# Nanobody variants against a tail fibers protein

Target, the tail fibers protein: MKTRYIVKVVGEHSQVNTTDVTALAFEVVSGIVIFHNGDIKAPEFAVDSSLFISATKVTVVANSSK

Starting binder, a 119-residue nanobody (VHH): EVQLVESGGGVVQPGGSLRLSCAASGFTSGILFYYWYRQAAGIERELIASITLQGLISYVDSVKGRFTISRDNSENTMYLQMNSLRAEDTGLYYCATLARQGLFYGRVWGQGTLVTVSS

The predicted pose of the binder on its target:
Amino acid sequence: MKTRYIVKVVGEHSQVNTTDVTALAFEVVSGIVIFHNGDIKAPEFAVDSSLFISATKVTVVANSSK
Amino acid sequence: EVQLVESGGGVVQPGGSLRLSCAASGFTSGILFYYWYRQAAGIERELIASITLQGLISYVDSVKGRFTISRDNSENTMYLQMNSLRAEDTGLYYCATLARQGLFYGRVWGQGTLVTVSS
Repeated sequence: MKTRYIVKVVGEHSQVNTTDVTALAFEVVSGIVIFHNGDIKAPEFAVDSSLFISATKVTVVANSSK
Repeated sequence: EVQLVESGGGVVQPGGSLRLSCAASGFTSGILFYYWYRQAAGIERELIASITLQGLISYVDSVKGRFTISRDNSENTMYLQMNSLRAEDTGLYYCATLARQGLFYGRVWGQGTLVTVSS
């Protein structure tokens, strides 16, 4: 099951840049943070670990339909 | 920006062979991974083969022993040799890369090349 991650990275002029990534998981491999769908040999998205701040799972809470 | 152009698709009989090419241009030094995907009518695009910058290769079971991925770094070209083709191999074949796009590496797709396996 794929998860939506909010990924924060350091951008130009030390600004925080945010992007969305949908993947099953992420791993740190050889100085690269990779996001993949079950095969780390075929990642969907990557960023240098030196720029990486966080990857936060988007928790979809169904609104309390009362 | 990386750009990808596939070629080599066509019509072939069952048991036949085709060699697909994926020529990369632009900022090719930022490519970490090369992939082949295929898409048959009515189903989702399927990863079938990958090759990493380090030369590590992966295949899905349905193509192992029949398909071979390779790279020629001097020409910035990836290949897919397809042997023993079957009707179920018919589909649109895409090459893709994981390539540098500013701060991150993201997917870049070609437009696809059609492979039809029929008698």

The site centres on a target loop, K41 to P43, and the strand that follows it from E44. In the starting design, binder F33 and Y35 of CDR1, framework L47 and several CDR2 residues gather around the loop. CDR3 lies along the strand and reaches target V9, G11 and N17. Residues are numbered sequentially along each chain, not by an antibody scheme.

All structures and binding outcomes here come from computation, and none is a measurement. Each mutant is built on and compared with the incumbent, the best design up to that point. Swaps are always in the binder.

## 1. Y105->W + R107->E

The CDR3 mutant Y105->W + R107->E is predicted to bind worse than the starting design. Binder Y105 rests against target A46 and pairs with its backbone, while binder R107 forms a salt bridge with target E44 and hydrogen bonds to the backbone of target A42 and P43. The mutant cannot be placed reliably. Repulsion between glutamates is a plausible cause, although the bulkier tryptophan may contribute.

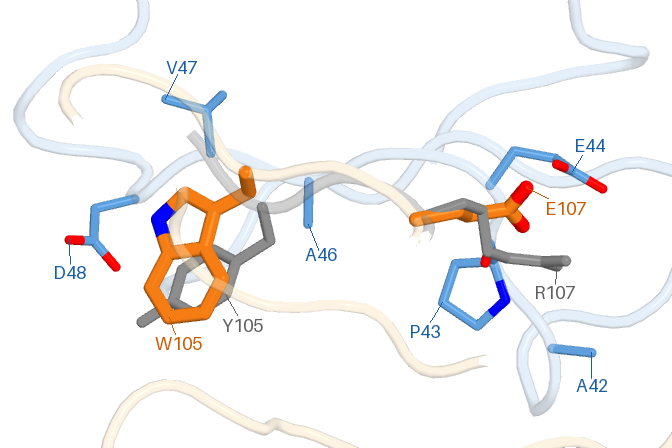
Y105->W + R107->E overlaid on the incumbent's pose near target A42, P43, E44 and A46, with old side chains gray, new ones orange and target residues blue. Here and below, any dashes link polar atoms that lie close in one sampled model; the discussion ignores those that don't recur across predictions.

## 2. F33->R

F33->R comes out behind in the prediction. The CDR1 phenylalanine lies against target K41 and P43, and with arginine no dependable pose emerges. The swap removes a ring suited to a proline surface and puts positive charge near a lysine, either of which could be unfavorable.

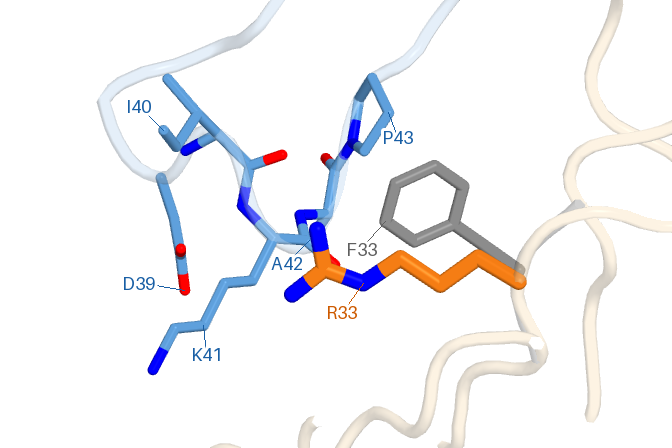
F33->R overlaid on the incumbent's pose beside target D39 to P43.

## 3. F33->Y + F104->L

Predicted binding is reduced by F33->Y + F104->L. In the incumbent, binder F33 meets the target loop and binder F104 meets target F45, whereas the mutant's position is uncertain. Leucine may be a poor substitute in an aromatic pairing, but its effect cannot be separated from that of the added hydroxyl.

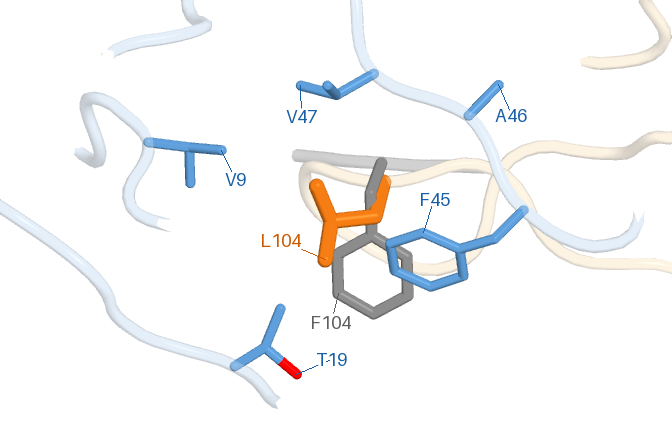
F104->L among target V9, T19, F45 and V47.

## 4. F104->K + R107->M

F104->K + R107->M is predicted to be harmful. Lysine brings a charge to where the binder touches nonpolar target F45, and methionine cannot reproduce the salt bridge to target E44. Either change could explain why no convincing complex is modelled.

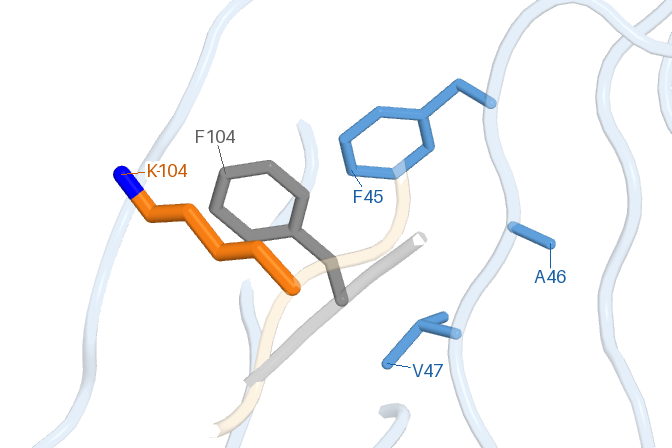
F104->K overlaid on the incumbent's pose beside target F45, A46 and V47.

## 5. L103->Y

With L103->Y alone, the nanobody is predicted to bind worse. This CDR3 leucine sits against target V9, G11 and N17, and the tyrosine mutant has no well-defined placement. Contact with a glycine means a close approach to the target backbone, which may leave too little room for a long, rigid ring.

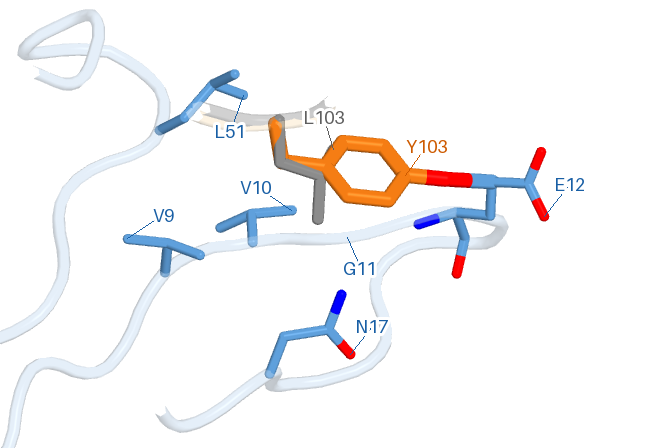
L103->Y near target V9, G11, N17 and L51.

## 6. Y35->M + Y105->M

Y35->M + Y105->M falls behind in the prediction. Binder Y35 touches target A42 and P43 and hydrogen bonds to the latter's backbone, while binder Y105 lies on target A46. The mutant yields no trustworthy pose. Methionine keeps nonpolar bulk but lacks both ring and hydroxyl, a loss that could matter at either position.

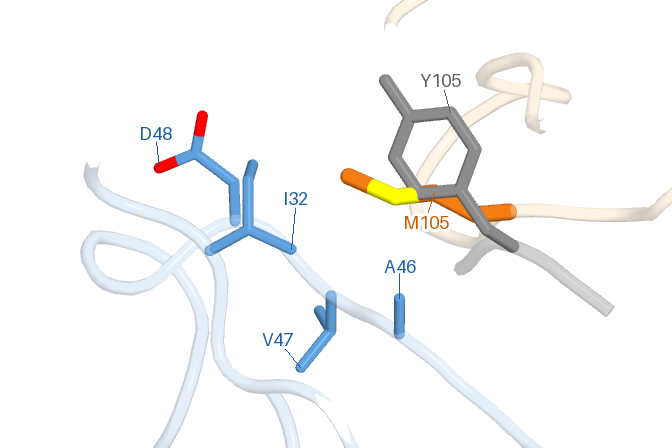
Y105->M near target I32, A46, V47 and D48.

## 7. Y35->I + L103->T

Y35->I + L103->T reduces predicted binding. Isoleucine has no hydroxyl to offer the backbone of target P43, and threonine is shorter and more polar than the leucine next to target V9. The new contacts cannot be read with confidence, and neither swap can be singled out.

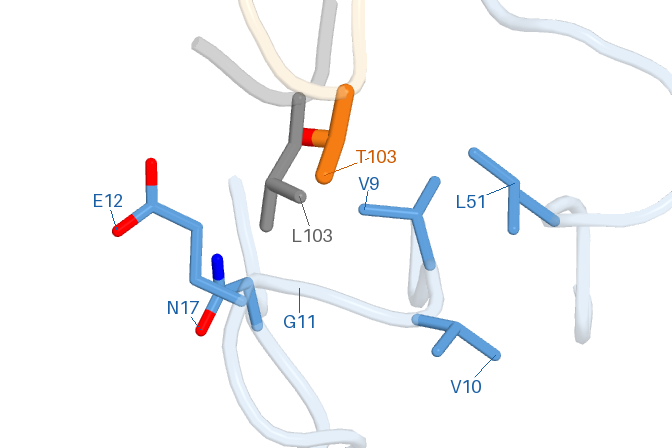
L103->T near target V9, G11, N17 and L51.

## 8. F33->Y + Y105->L

The mutant F33->Y + Y105->L is predicted to bind worse, so the starting design remains the incumbent. One swap adds a hydroxyl to the ring beside target K41 and P43, and the other removes the ring over target A46. No reliable binding mode results. The second is the larger chemical change, though its effect is not isolated.

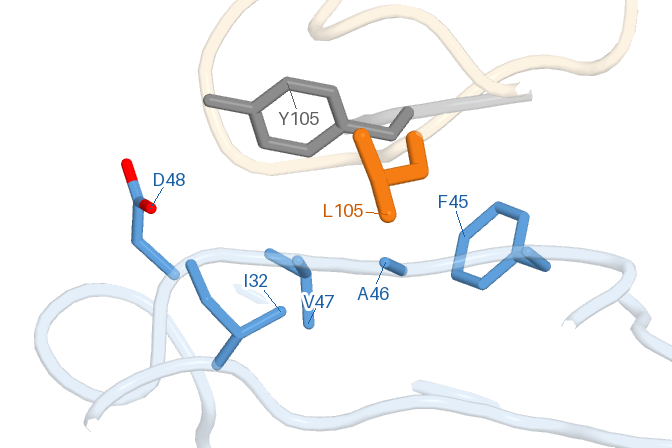
Y105->L overlaid on the incumbent's pose near target I32 and F45 to D48.

## 9. F33->Y + G106->R

F33->Y + G106->R is predicted to bind far better, and both swaps are carried forward. Binder Y33 keeps the phenylalanine's contacts with target K41 and P43. In CDR3, binder G106 only grazes target E44, whereas arginine hydrogen bonds to target T19 and lies against target F45.

Arginine suits such a spot because its long chain can cover an aromatic ring while its tip reaches a polar partner. Replacing glycine may also stiffen the loop. The new contacts point to binder R106 as the likelier source of the gain, but it is not tested alone.

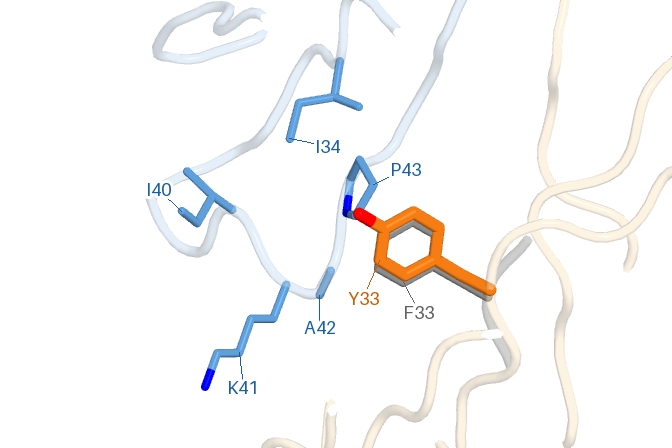
F33->Y beside target I34 and I40 to P43.

## 10. Y35->L + Y105->K

Against the new incumbent, Y35->L + Y105->K comes out far behind in the prediction. Binder Y35 touches target A42 and bonds to the backbone of target P43, and binder Y105 pairs with target A46. Without these tyrosines the nanobody finds no clear position. The missing hydroxyl at the loop, the flexible charged chain at the strand, or both may be responsible.

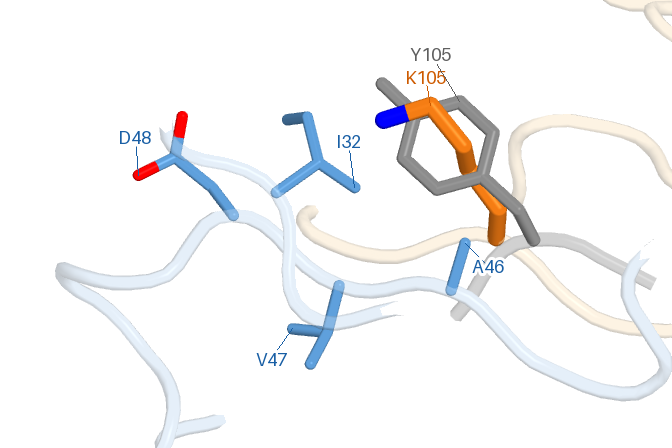
Y105->K near target I32, A46, V47 and D48.

## 11. Y33->A + F104->K + R107->Y

Predicted binding is greatly reduced by Y33->A + F104->K + R107->Y. The nanobody adopts a different pose, in which its residue 33 leaves target K41 and P43 for target I32. Binder F104 nestles among target V9, T19, F45 and V47 in the incumbent, but lysine makes no lasting contact. Binder residue 107 gives up its salt bridge and hydrogen bonds and leans on target K41 instead. A charge probably suits the largely nonpolar patch poorly, although the simultaneous swaps and altered pose prevent a firm assignment.

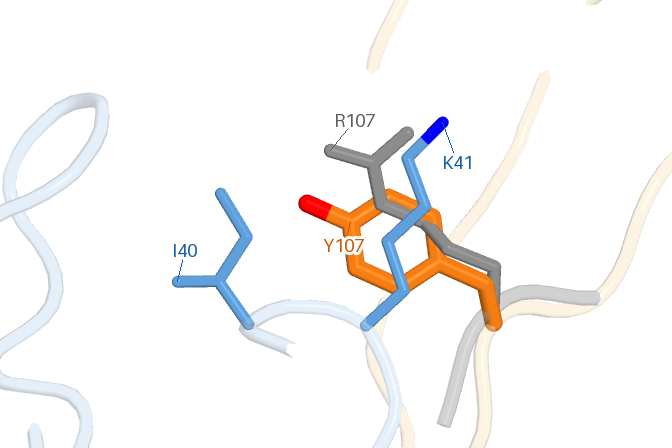
R107->Y near target I40 and K41, with the incumbent overlaid on the mutant's pose.

## 12. Y105->T

Y105->T by itself is predicted to be very harmful. The tyrosine's side chain rests on target A46 while their backbones hydrogen bond, and with threonine no credible pose is found. Threonine favors strands and could in principle keep the backbone bond, which suggests that the tyrosine side chain itself matters.

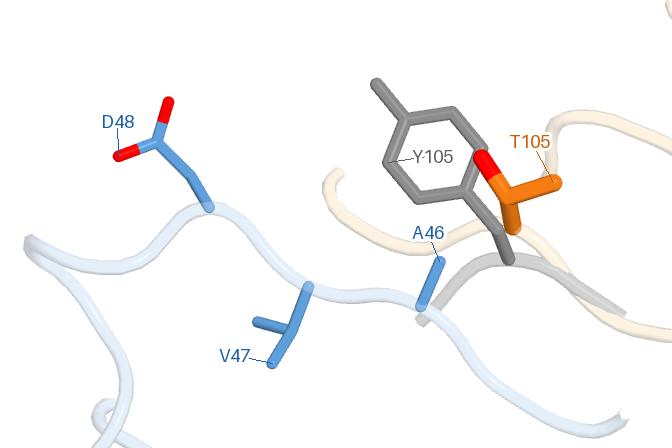
Y105->T beside target A46, V47 and D48.

## 13. Y105->R

The single mutant Y105->R is predicted to bind far worse. The pairing with target A46 gives way to an unresolved placement, even with acidic target D48 nearby. Since neither a short polar residue nor a long charged one substitutes, the ring may cover the strand or help shape CDR3. Its modest contacts do not fully explain so large a loss.

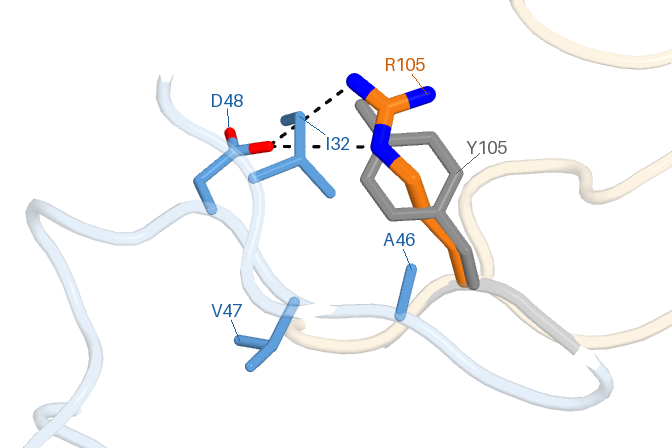
Y105->R near target I32, A46, V47 and D48.

## 14. R107->K

R107->K improves predicted binding and joins the incumbent. Lysine keeps the contact and salt bridge with target E44 but lacks the arginine's hydrogen bonds to the backbone of target A42 and P43. Elsewhere, binder L32 now touches target I32, and binder Y35 touches target P43.

Positive charge therefore seems more important here than arginine's particular bonding pattern, consistent with the predicted losses in mutants carrying glutamate, methionine or tyrosine. The slimmer lysine may let CDR1 settle closer to the target.

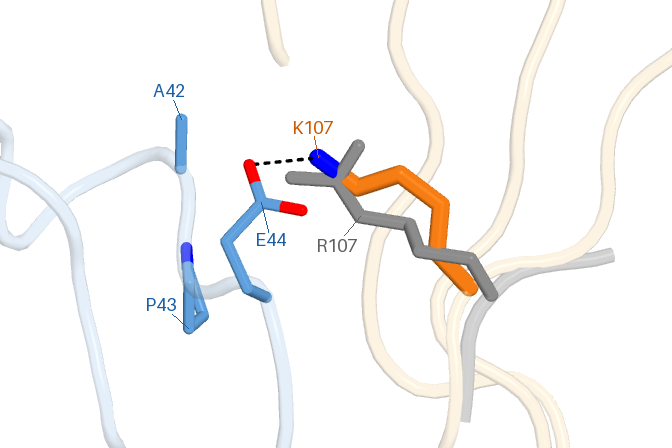
R107->K beside target A42, P43 and E44.

## 15. L98->F + L103->V + F104->Y

The CDR3 mutant L98->F + L103->V + F104->Y comes out ahead in the prediction and becomes the incumbent. Binder F98 retains the leucine's contacts with target P43, E44 and F45 and extends to target A46. Binder V103 stays on target G11, exchanging target V9 and N17 for the helical target residue L51. Binder Y104 occupies the same patch as the phenylalanine.

Hydrogen bonds to the target backbone also appear, from binder Y35, R106 and K107 to target K41, D20 and A42, respectively. Meanwhile binder L32 parts from target I32, and binder Y33 from target K41 and P43. A broader ring along the strand and a smaller residue by the glycine may seat CDR3 more snugly, but the gain belongs to the swaps as a set.

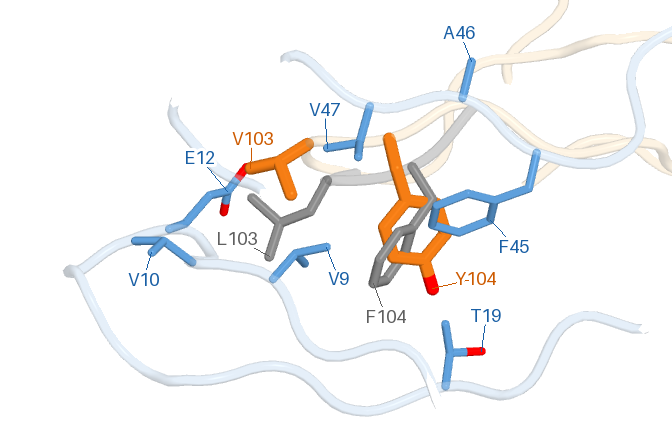
F104->Y + L103->V among target V9, E12, T19, F45 and V47.

## 16. Y35->R + F98->G + Y104->Q

Y35->R + F98->G + Y104->Q is predicted to bind far worse and is not kept. In the incumbent, binder Y35 holds target K41 and A42, binder F98 spans target P43 to A46, and binder Y104 covers the patch around target F45. The mutant cannot be positioned with any certainty. Losing so much aromatic surface is a likely cause, though each swap's share is unknown.

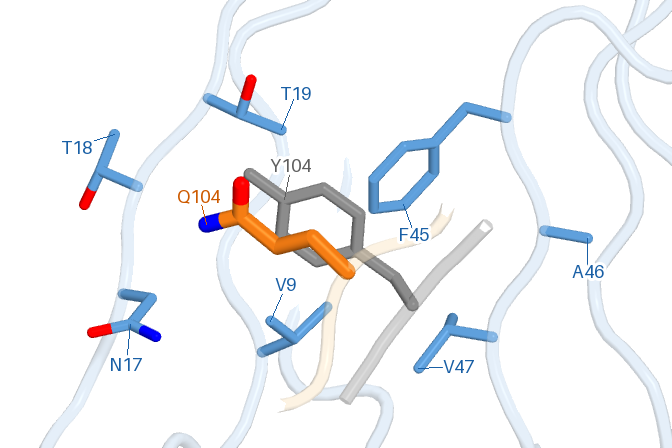
Y104->Q among target V9, T19, F45 and V47.

## The best design and what the target favors

Mutant 15 is the best overall. It differs from the start by F33->Y + L98->F + L103->V + F104->Y + G106->R + R107->K and is predicted to bind far better, with a confidently modelled interface.

Its sequence: EVQLVESGGGVVQPGGSLRLSCAASGFTSGILYYYWYRQAAGIERELIASITLQGLISYVDSVKGRFTISRDNSENTMYLQMNSLRAEDTGLYYCATFARQGVYYRKVWGQGTLVTVSS

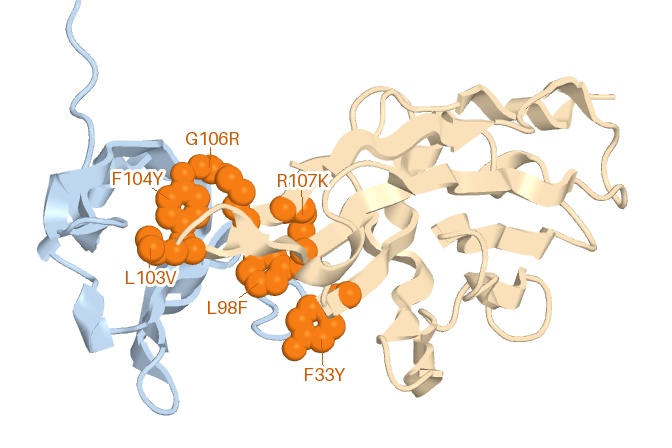
The whole final complex, with the target pale blue, the binder pale orange and side chains that differ from the start as orange spheres.

The predictions favor a binder whose CDR3 follows the target strand from E44 to V47 and covers the nonpolar surface beside it. They favor aromatic residues at binder 98, over target P43 to A46, and at binder 104, against target V9, T19, F45 and V47, with a compact aliphatic residue at binder 103. Tyrosine is preferred at binder 105, where the backbone pairs with target A46.

Around this core, the favored polar contacts come from arginine at binder 106, reaching target T19 and D20, from a positive residue at binder 107, preferably lysine, facing target E44, and from binder Y35, bonding to the backbone of the target loop. Only binder positions 33, 103, 105 and 107 are tested singly, so the other preferences rest on contacts and combined swaps.

The single swaps argue against arginine at binder 33, tyrosine at 103, and threonine or arginine at 105. Less directly, the predictions disfavor replacing binder Y35, stripping the side chain from 98, removing the ring at 104, or giving up the positive charge at 107.